# Substitutions in a minibinder against a Streptomyces serine/threonine kinase

The target is a serine/threonine protein kinase from Streptomyces, possibly a single domain of it.

Target sequence: MTSPTARPSSPQAPQGYRIAKDPKGFALAVPEGFRRQVEGARVFYESSDGTYRIGIEEAAAGRGGPLAAQRRADASGPRDNPGYRDGRVSETTRNGRPAALREFTWDGLRDGKGDRRSFDLCWEEGGRRFDVWVSAPVGEAAQARRYFDAAVDTFVRR

Starting binder, 88 residues: MDERLKRIVDWIAKKMPEDEKEKFYKALSNEPSKEAQQILIDLVLKALGISPDSQKKIKKAVKKKKKFKDNEEFLREVLKLIHRPQKF

Folding the sequences together gives this model.
Amino acid sequence: MTSPTARPSSPQAPQGYRIAKDPKGFALAVPEGFRRQVEGARVFYESSDGTYRIGIEEAAAGRGGPLAAQRRADASGPRDNPGYRDGRVSETTRNGRPAALREFTWDGLRDGKGDRRSFDLCWEEGGRRFDVWVSAPVGEAAQARRYFDAAVDTFVRR
Amino acid sequence: MDERLKRIVDWIAKKMPEDEKEKFYKALSNEPSKEAQQILIDLVLKALGISPDSQKKIKKAVKKKKKFKDNEEFLREVLKLIHRPQKF
Repeated sequence: MTSPTARPSSPQAPQGYRIAKDPKGFALAVPEGFRRQVEGARVFYESSDGTYRIGIEEAAAGRGGPLAAQRRADASGPRDNPGYRDGRVSETTRNGRPAALREFTWDGLRDGKGDRRSFDLCWEEGGRRFDVWVSAPVGEAAQARRYFDAAVDTFVRR
Repeated sequence: MDERLKRIVDWIAKKMPEDEKEKFYKALSNEPSKEAQQILIDLVLKALGISPDSQKKIKKAVKKKKKFKDNEEFLREVLKLIHRPQKF
């Protein structure tokens, strides 16, 4: 049995990712090459060709916790995303705290890529609601889920 | 207009007051012109709640192309440039 040579210490991002220390007071792992965009209160990290979008939003916590928030978002889905369909809301946890996952399909706004699938995790922390989501074309949903898991698993407030 | 674009157009129009909706569909069906395209981009960006700073950037980027074969092509370029976070 050979000894391990060296163990790299944290805080390195997973291979192919970088840690984004965001001016809005959080950090998370995003894939290398993704560029930051801001629209209102929302922060996006987007691949260069627009295939994958990671979004982050912090807001005031609403009534009923993350599950109720996702159920309200599902109900308003047709208003918020063209062609919203196949919404699924499920309870889960994040770092031992209640969280809720919402998945859905929608039309997307860009030509030539077809419909999009989105994954959104909602949780509450310190009296605030957080959403982290990833959207991508339906055919890229497996990779989108991996980006989503990495973003959710590495997200920290600063 | 293909069915996907038609669905998006109708979804955007649904966010508009009735008088703006009428102007929107009329402008979209007109011959391409600066006037029709100005009406289209103003109404779309307003309906989607795009921030003033983002509206400036989108309008500047669309001007770089300058010519569109019809107002549908113009609208497709506008939609391509929107970074508004759809609610997922």

The target's site spans strands bearing aromatic residues (Phe104, Trp106, Trp133) and charged ones (Glu39, Arg42, Arg53, Arg102, Asp120). It also takes in the Pro78 to Pro82 segment and a loop containing Asp107, Leu109 and Asp111. The binder meets it mainly through helix 1, helix 5 and the C-terminal tail.

All structures and binding effects here are model predictions, and experiments might show otherwise. Each candidate alters the template, meaning the best binder so far.

## p.Arg7Ile

Arg7, in binder helix 1, forms a salt bridge with target Asp107. With isoleucine there, the candidate ranks lower than the template. Ile7 only grazes Asp107, so the lost charge pairing is the likely cost.

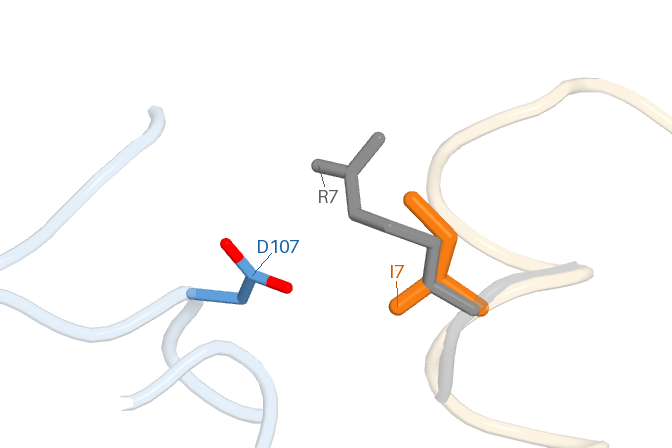
p.Arg7Ile beside target Asp107, with the old side chain gray, the new one orange and target residues blue. Dashes in these pictures mark polar contacts in a single prediction; a bond that most other predictions lack is treated as absent in the text.

## p.Arg4Pro + p.Lys80Arg

Binder Arg4, in helix 1, hydrogen-bonds to the backbone of target Asp107, while Lys80, in helix 5, brushes target Arg110. The pair ranks worse. The binder repositions, Arg80 makes a backbone hydrogen bond to Arg110, and Pro4 hardly reaches target Asp111. Proline cannot donate the lost bond, a plausible cause, though neither substitution is tested alone.

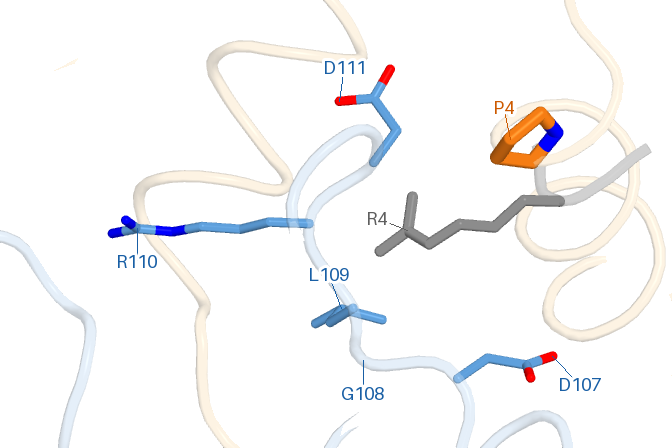
p.Arg4Pro beside the target loop from Asp107 to Asp111.

## p.Arg76Tyr

Arg76, in binder helix 5, rests against target Asp111 and forms a salt bridge with it. Tyrosine ranks lower. Its neutral ring only skims target Arg110 and Asp111, suggesting that this acidic spot suits a flexible, positive side chain.

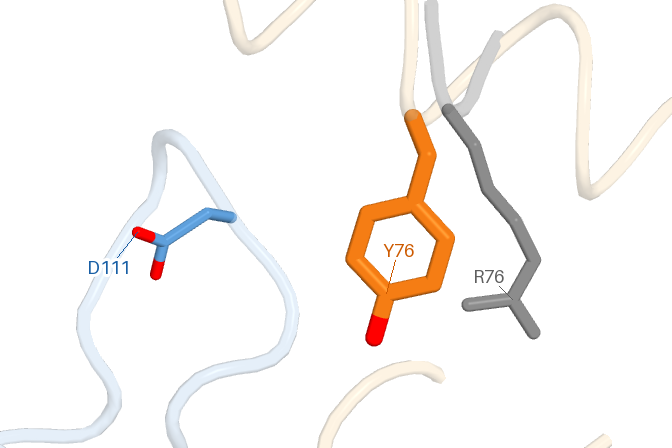
p.Arg76Tyr next to target Asp111.

## p.Lys14Ala + p.Ile82Val

Binder Lys14, in helix 1, has no lasting target contact, and Ile82, in helix 5, lightly meets target Leu109. The ranking is essentially unchanged, and the template stays. Ala14 remains off the interface and Val82 remains marginal, which probably explains why both tolerate shortening.

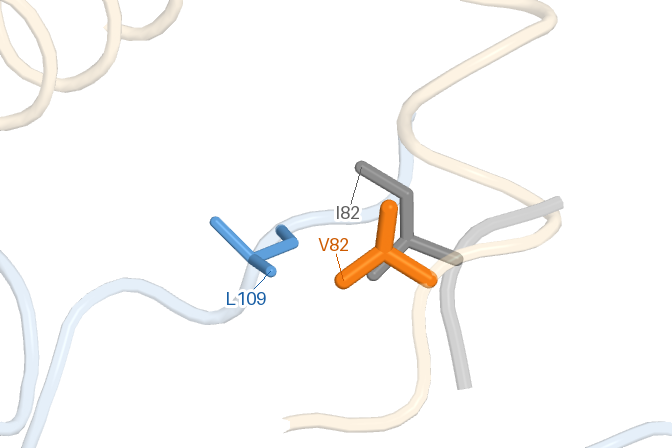
p.Ile82Val near target Leu109.

## p.Arg7Tyr

Binder Arg7, the salt-bridge partner of target Asp107, now becomes tyrosine. This candidate ranks worse. Tyr7 finds no stable partner, and the binder settles differently. Since both an aliphatic and an aromatic replacement fall behind, positive charge appears to matter here.

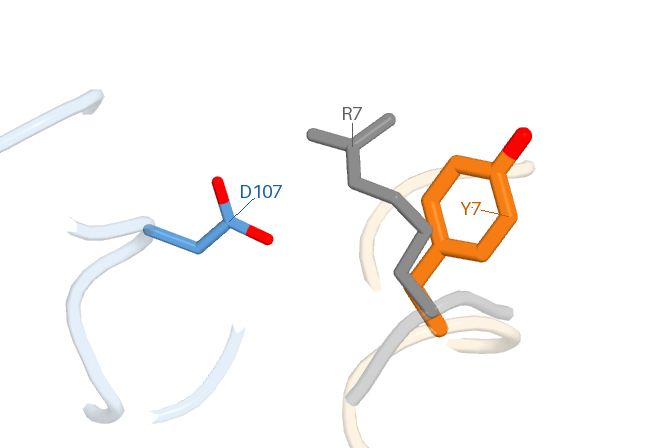
p.Arg7Tyr with target Asp107.

## p.Phe88Arg

The binder's last residue, Phe88, makes glancing contact with target Asn81, Trp106 and Ser135. Arginine ranks about level with the template and is not kept. In an altered pose, Arg88 hydrogen-bonds to target Gln70 and pairs with Asp131, but lies near target Arg102 and Arg129. That repulsion, with lost packing at binder Pro85 and Lys87, may cancel the gains.

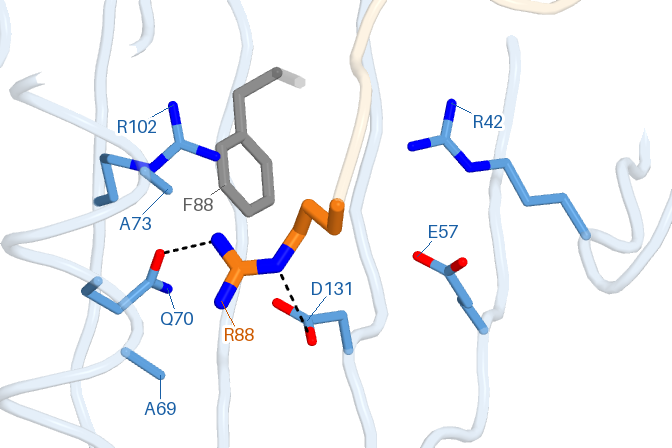
p.Phe88Arg among target Gln70, Arg102 and Asp131, with the old binder overlaid on the new pose.

## p.Ile50Lys + p.Lys87Trp

Binder Ile50, in a loop, has no consistent target contact. Lys87, in the tail, lies against target Arg42 and makes a backbone hydrogen bond to target Asn81. Together, the substitutions rank lower. Lys50 scarcely meets target Glu39, and Trp87 lies against target Asp80 and Leu109 instead. Redirecting the tail may be responsible, but the two effects cannot be separated.

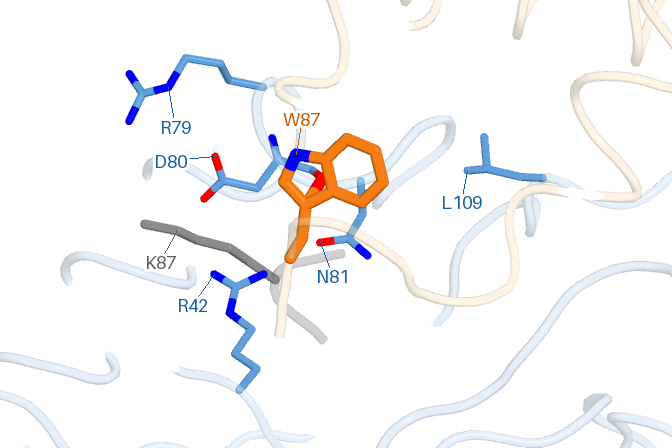
p.Lys87Trp with target Arg42, Asp80, Asn81 and Leu109.

## p.Gln86Met

Gln86, in the binder's tail, only brushes target Arg42. Methionine ranks higher, and this candidate becomes the template. Met86 makes a backbone hydrogen bond to target Arg53. Binder His83 also settles against Arg53, Arg84 pairs with target Glu39, and Phe88 rests on target Asn81, although binder Ser54 loses its bond to Glu39. Because the new bond at 86 uses the main chain, methionine may help indirectly, by changing how the tail sits.

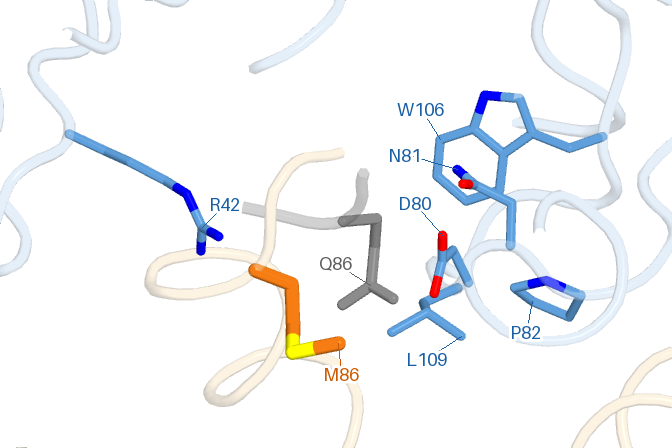
p.Gln86Met near target Arg42, Asn81, Trp106 and Leu109.

## p.Trp11Val + p.Phe88Tyr

Trp11, in binder helix 1, covers target Arg79 through Pro82 and hydrogen-bonds to the Pro78 backbone. Binder Phe88 now contacts target Asn81, Pro82, Trp106 and Leu109, with a backbone bond to Ser135. The candidate ranks far worse.

Val11 reaches only Pro82. Tyr88 hydrogen-bonds to target Arg102 and Asp120 and nestles among the site's aromatic rings, while binder Arg84 and Lys87 lose salt bridges. Removing the broad indole seems the likelier cause, though it is not isolated.

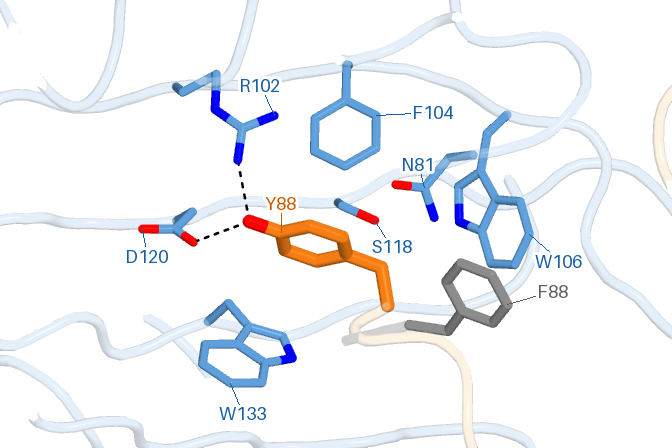
p.Phe88Tyr among target Arg102, Phe104, Trp106, Asp120 and Trp133.

## p.Arg84Asp

Arg84, in binder helix 5, has a salt bridge to target Glu39 and a backbone bond to target Arg53. The charge reversal ranks lower. Asp84 pairs with Arg53 and contacts target Arg42, Phe44, Trp106 and Ser135, but the binder moves, and its His83 and Met86 lose their backbone bonds to Arg53. The local gains apparently fail to repay that disruption.

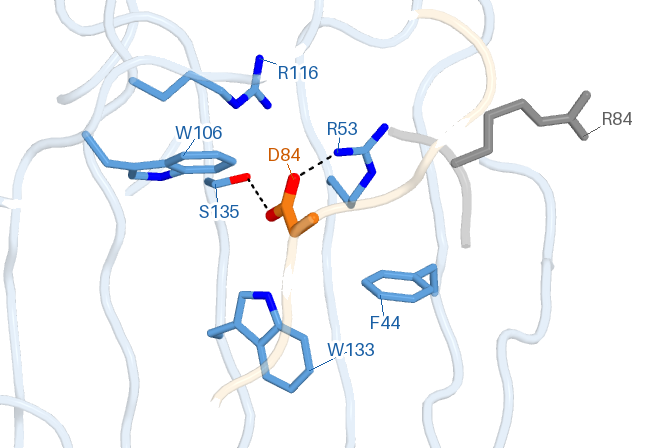
p.Arg84Asp near target Phe44, Arg53, Trp106 and Ser135, with the old binder overlaid on the new pose.

## p.Arg4Tyr + p.Pro85His

Binder Arg4 bonds to the target's Asp107 backbone, touches Gly114 and pairs with Asp115. Pro85, ending binder helix 5, has a backbone bond to target Arg42. This combination ranks worse. Tyr4 bonds to the target backbone from Gly108 to Arg110, and His85 to target Glu39. Losing the salt bridges of binder Arg4 and Arg84 may outweigh these bonds, and either substitution could be responsible.

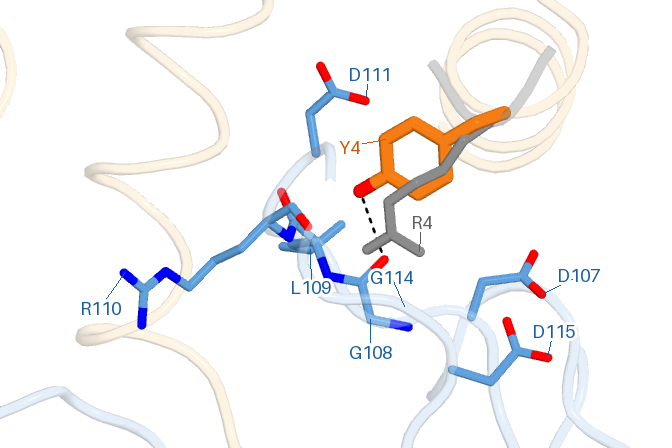
p.Arg4Tyr beside target Asp107 through Asp111, Gly114 and Asp115.

## p.Lys15Ile

Lys15, in binder helix 1, hydrogen-bonds to the backbone of target Arg79, despite their like charges. Isoleucine ranks far lower. It leans on Arg79, but its side chain cannot donate a hydrogen bond. Binder Trp11 also loses contact with target Asp80, and binder Arg84 releases target Glu39 and Arg53. The lysine's bond may therefore help position the wider interface.

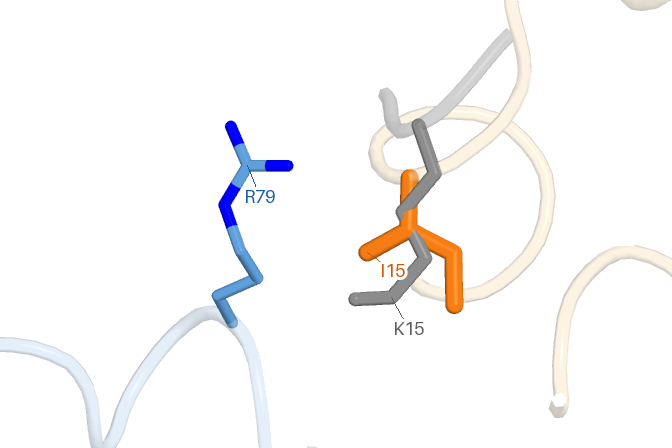
p.Lys15Ile next to target Arg79.

## p.Trp11Phe + p.Arg76His

Binder Trp11 bonds to target Pro78 and covers the following segment, while binder Arg76 pairs with target Asp111. Replacing both gives a candidate that ranks much worse. Phe11 keeps the packing without the hydrogen bond, and His76 trades the salt bridge for a hydrogen bond. The binder also shifts and loses tail contacts. Similar packing seems insufficient without the original polar interactions, though each substitution's share is unknown.

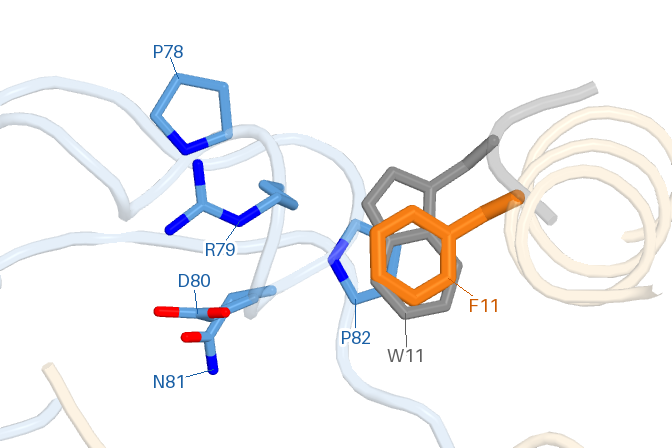
p.Trp11Phe against target Pro78 through Pro82.

## p.Arg76Lys + p.Phe88Leu

Binder Arg76 forms its salt bridge with target Asp111, and binder Phe88 lies against target Asn81, Pro82, Trp106 and Leu109. The pair ranks lower. Lys76 preserves the bridge, while Leu88 moves to target Phe104 and Trp133 and keeps the backbone bond to Ser135. Binder Lys87 loses a salt bridge to target Asp120. That loss or the missing ring may matter, but the contacts do not settle the cause.

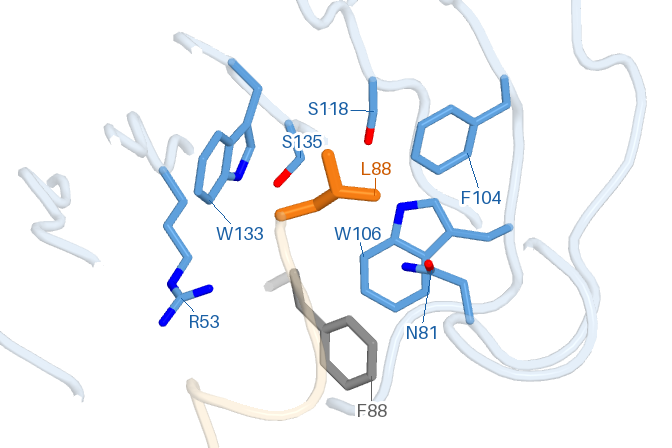
p.Phe88Leu near target Phe104, Trp106, Trp133 and Ser135.

## p.Pro85Val + p.Phe88Tyr

Binder Pro85 has a backbone bond to target Arg42, and binder Phe88 has one to target Ser135, alongside its packing around Asn81 and Trp106. This candidate ranks better and becomes the template.

Val85 rests against target Glu39. Tyr88 keeps the Ser135 bond, fits against target Phe104, Trp106, Ser118 and Trp133, and hydrogen-bonds to Arg102 and Asp120. Binder His83 gains packing with target Trp106, Leu109 and Arg116, although binder Arg84 loses its salt bridge. A ring tipped with a hydroxyl plausibly suits this aromatic pocket and its charged edge, but Val85 may share the credit. Tyr88 makes the same contacts alongside p.Trp11Val, so they do not guarantee a higher rank.

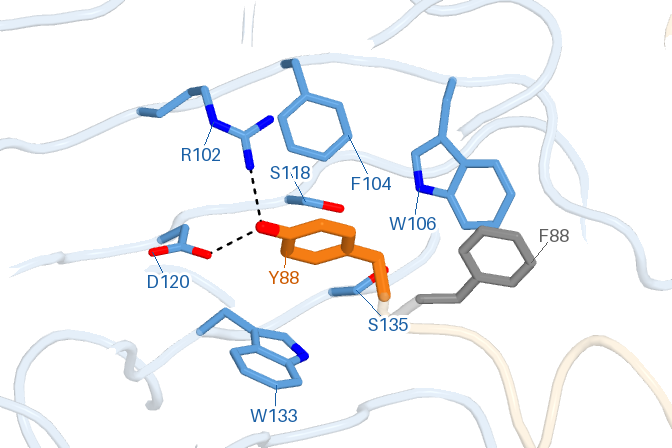
p.Phe88Tyr with target Arg102, Phe104, Trp106, Asp120, Trp133 and Ser135.

## The final design: p.Pro85Val + p.Gln86Met + p.Phe88Tyr

The best design carries these three substitutions. It ranks far higher than the starting binder, and its interface is predicted with confidence.

Final sequence: MDERLKRIVDWIAKKMPEDEKEKFYKALSNEPSKEAQQILIDLVLKALGISPDSQKKIKKAVKKKKKFKDNEEFLREVLKLIHRVMKY

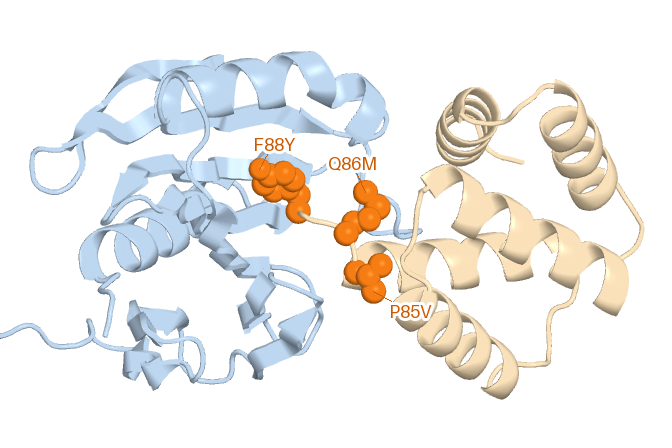
The final complex, with the target pale blue, the binder pale orange and side chains that differ from the start as orange spheres.

## What this target wants from a binder

The predictions favor positive side chains facing the target's acidic loop: binder Arg7 at Asp107, Arg76 at Asp111 and probably Arg4 along the loop backbone. Against target Pro78 through Pro82, they favor a broad ring and hydrogen-bond donors, supplied by binder Trp11 and Lys15. Every large drop involves one of those two positions, although Trp11 is never changed alone.

At the binder's C-terminus, the favored arrangement has Met86 against target Trp106 and Leu109, Val85 together with Tyr88 filling the aromatic pocket, and Lys87 pairing with target Glu57 and Asp120. Backbone bonds from binder positions 83, 84 and 86 to target Arg53 appear to steady this stretch. Binder positions 14 and 82 tolerate smaller residues.

The predictions argue against neutralizing binder Arg7 or Arg76, removing the donors at 11 and 15, or making position 84 acidic. New contacts at a substituted residue are a poor guide on their own, since several candidates gain them, lose others elsewhere and rank lower.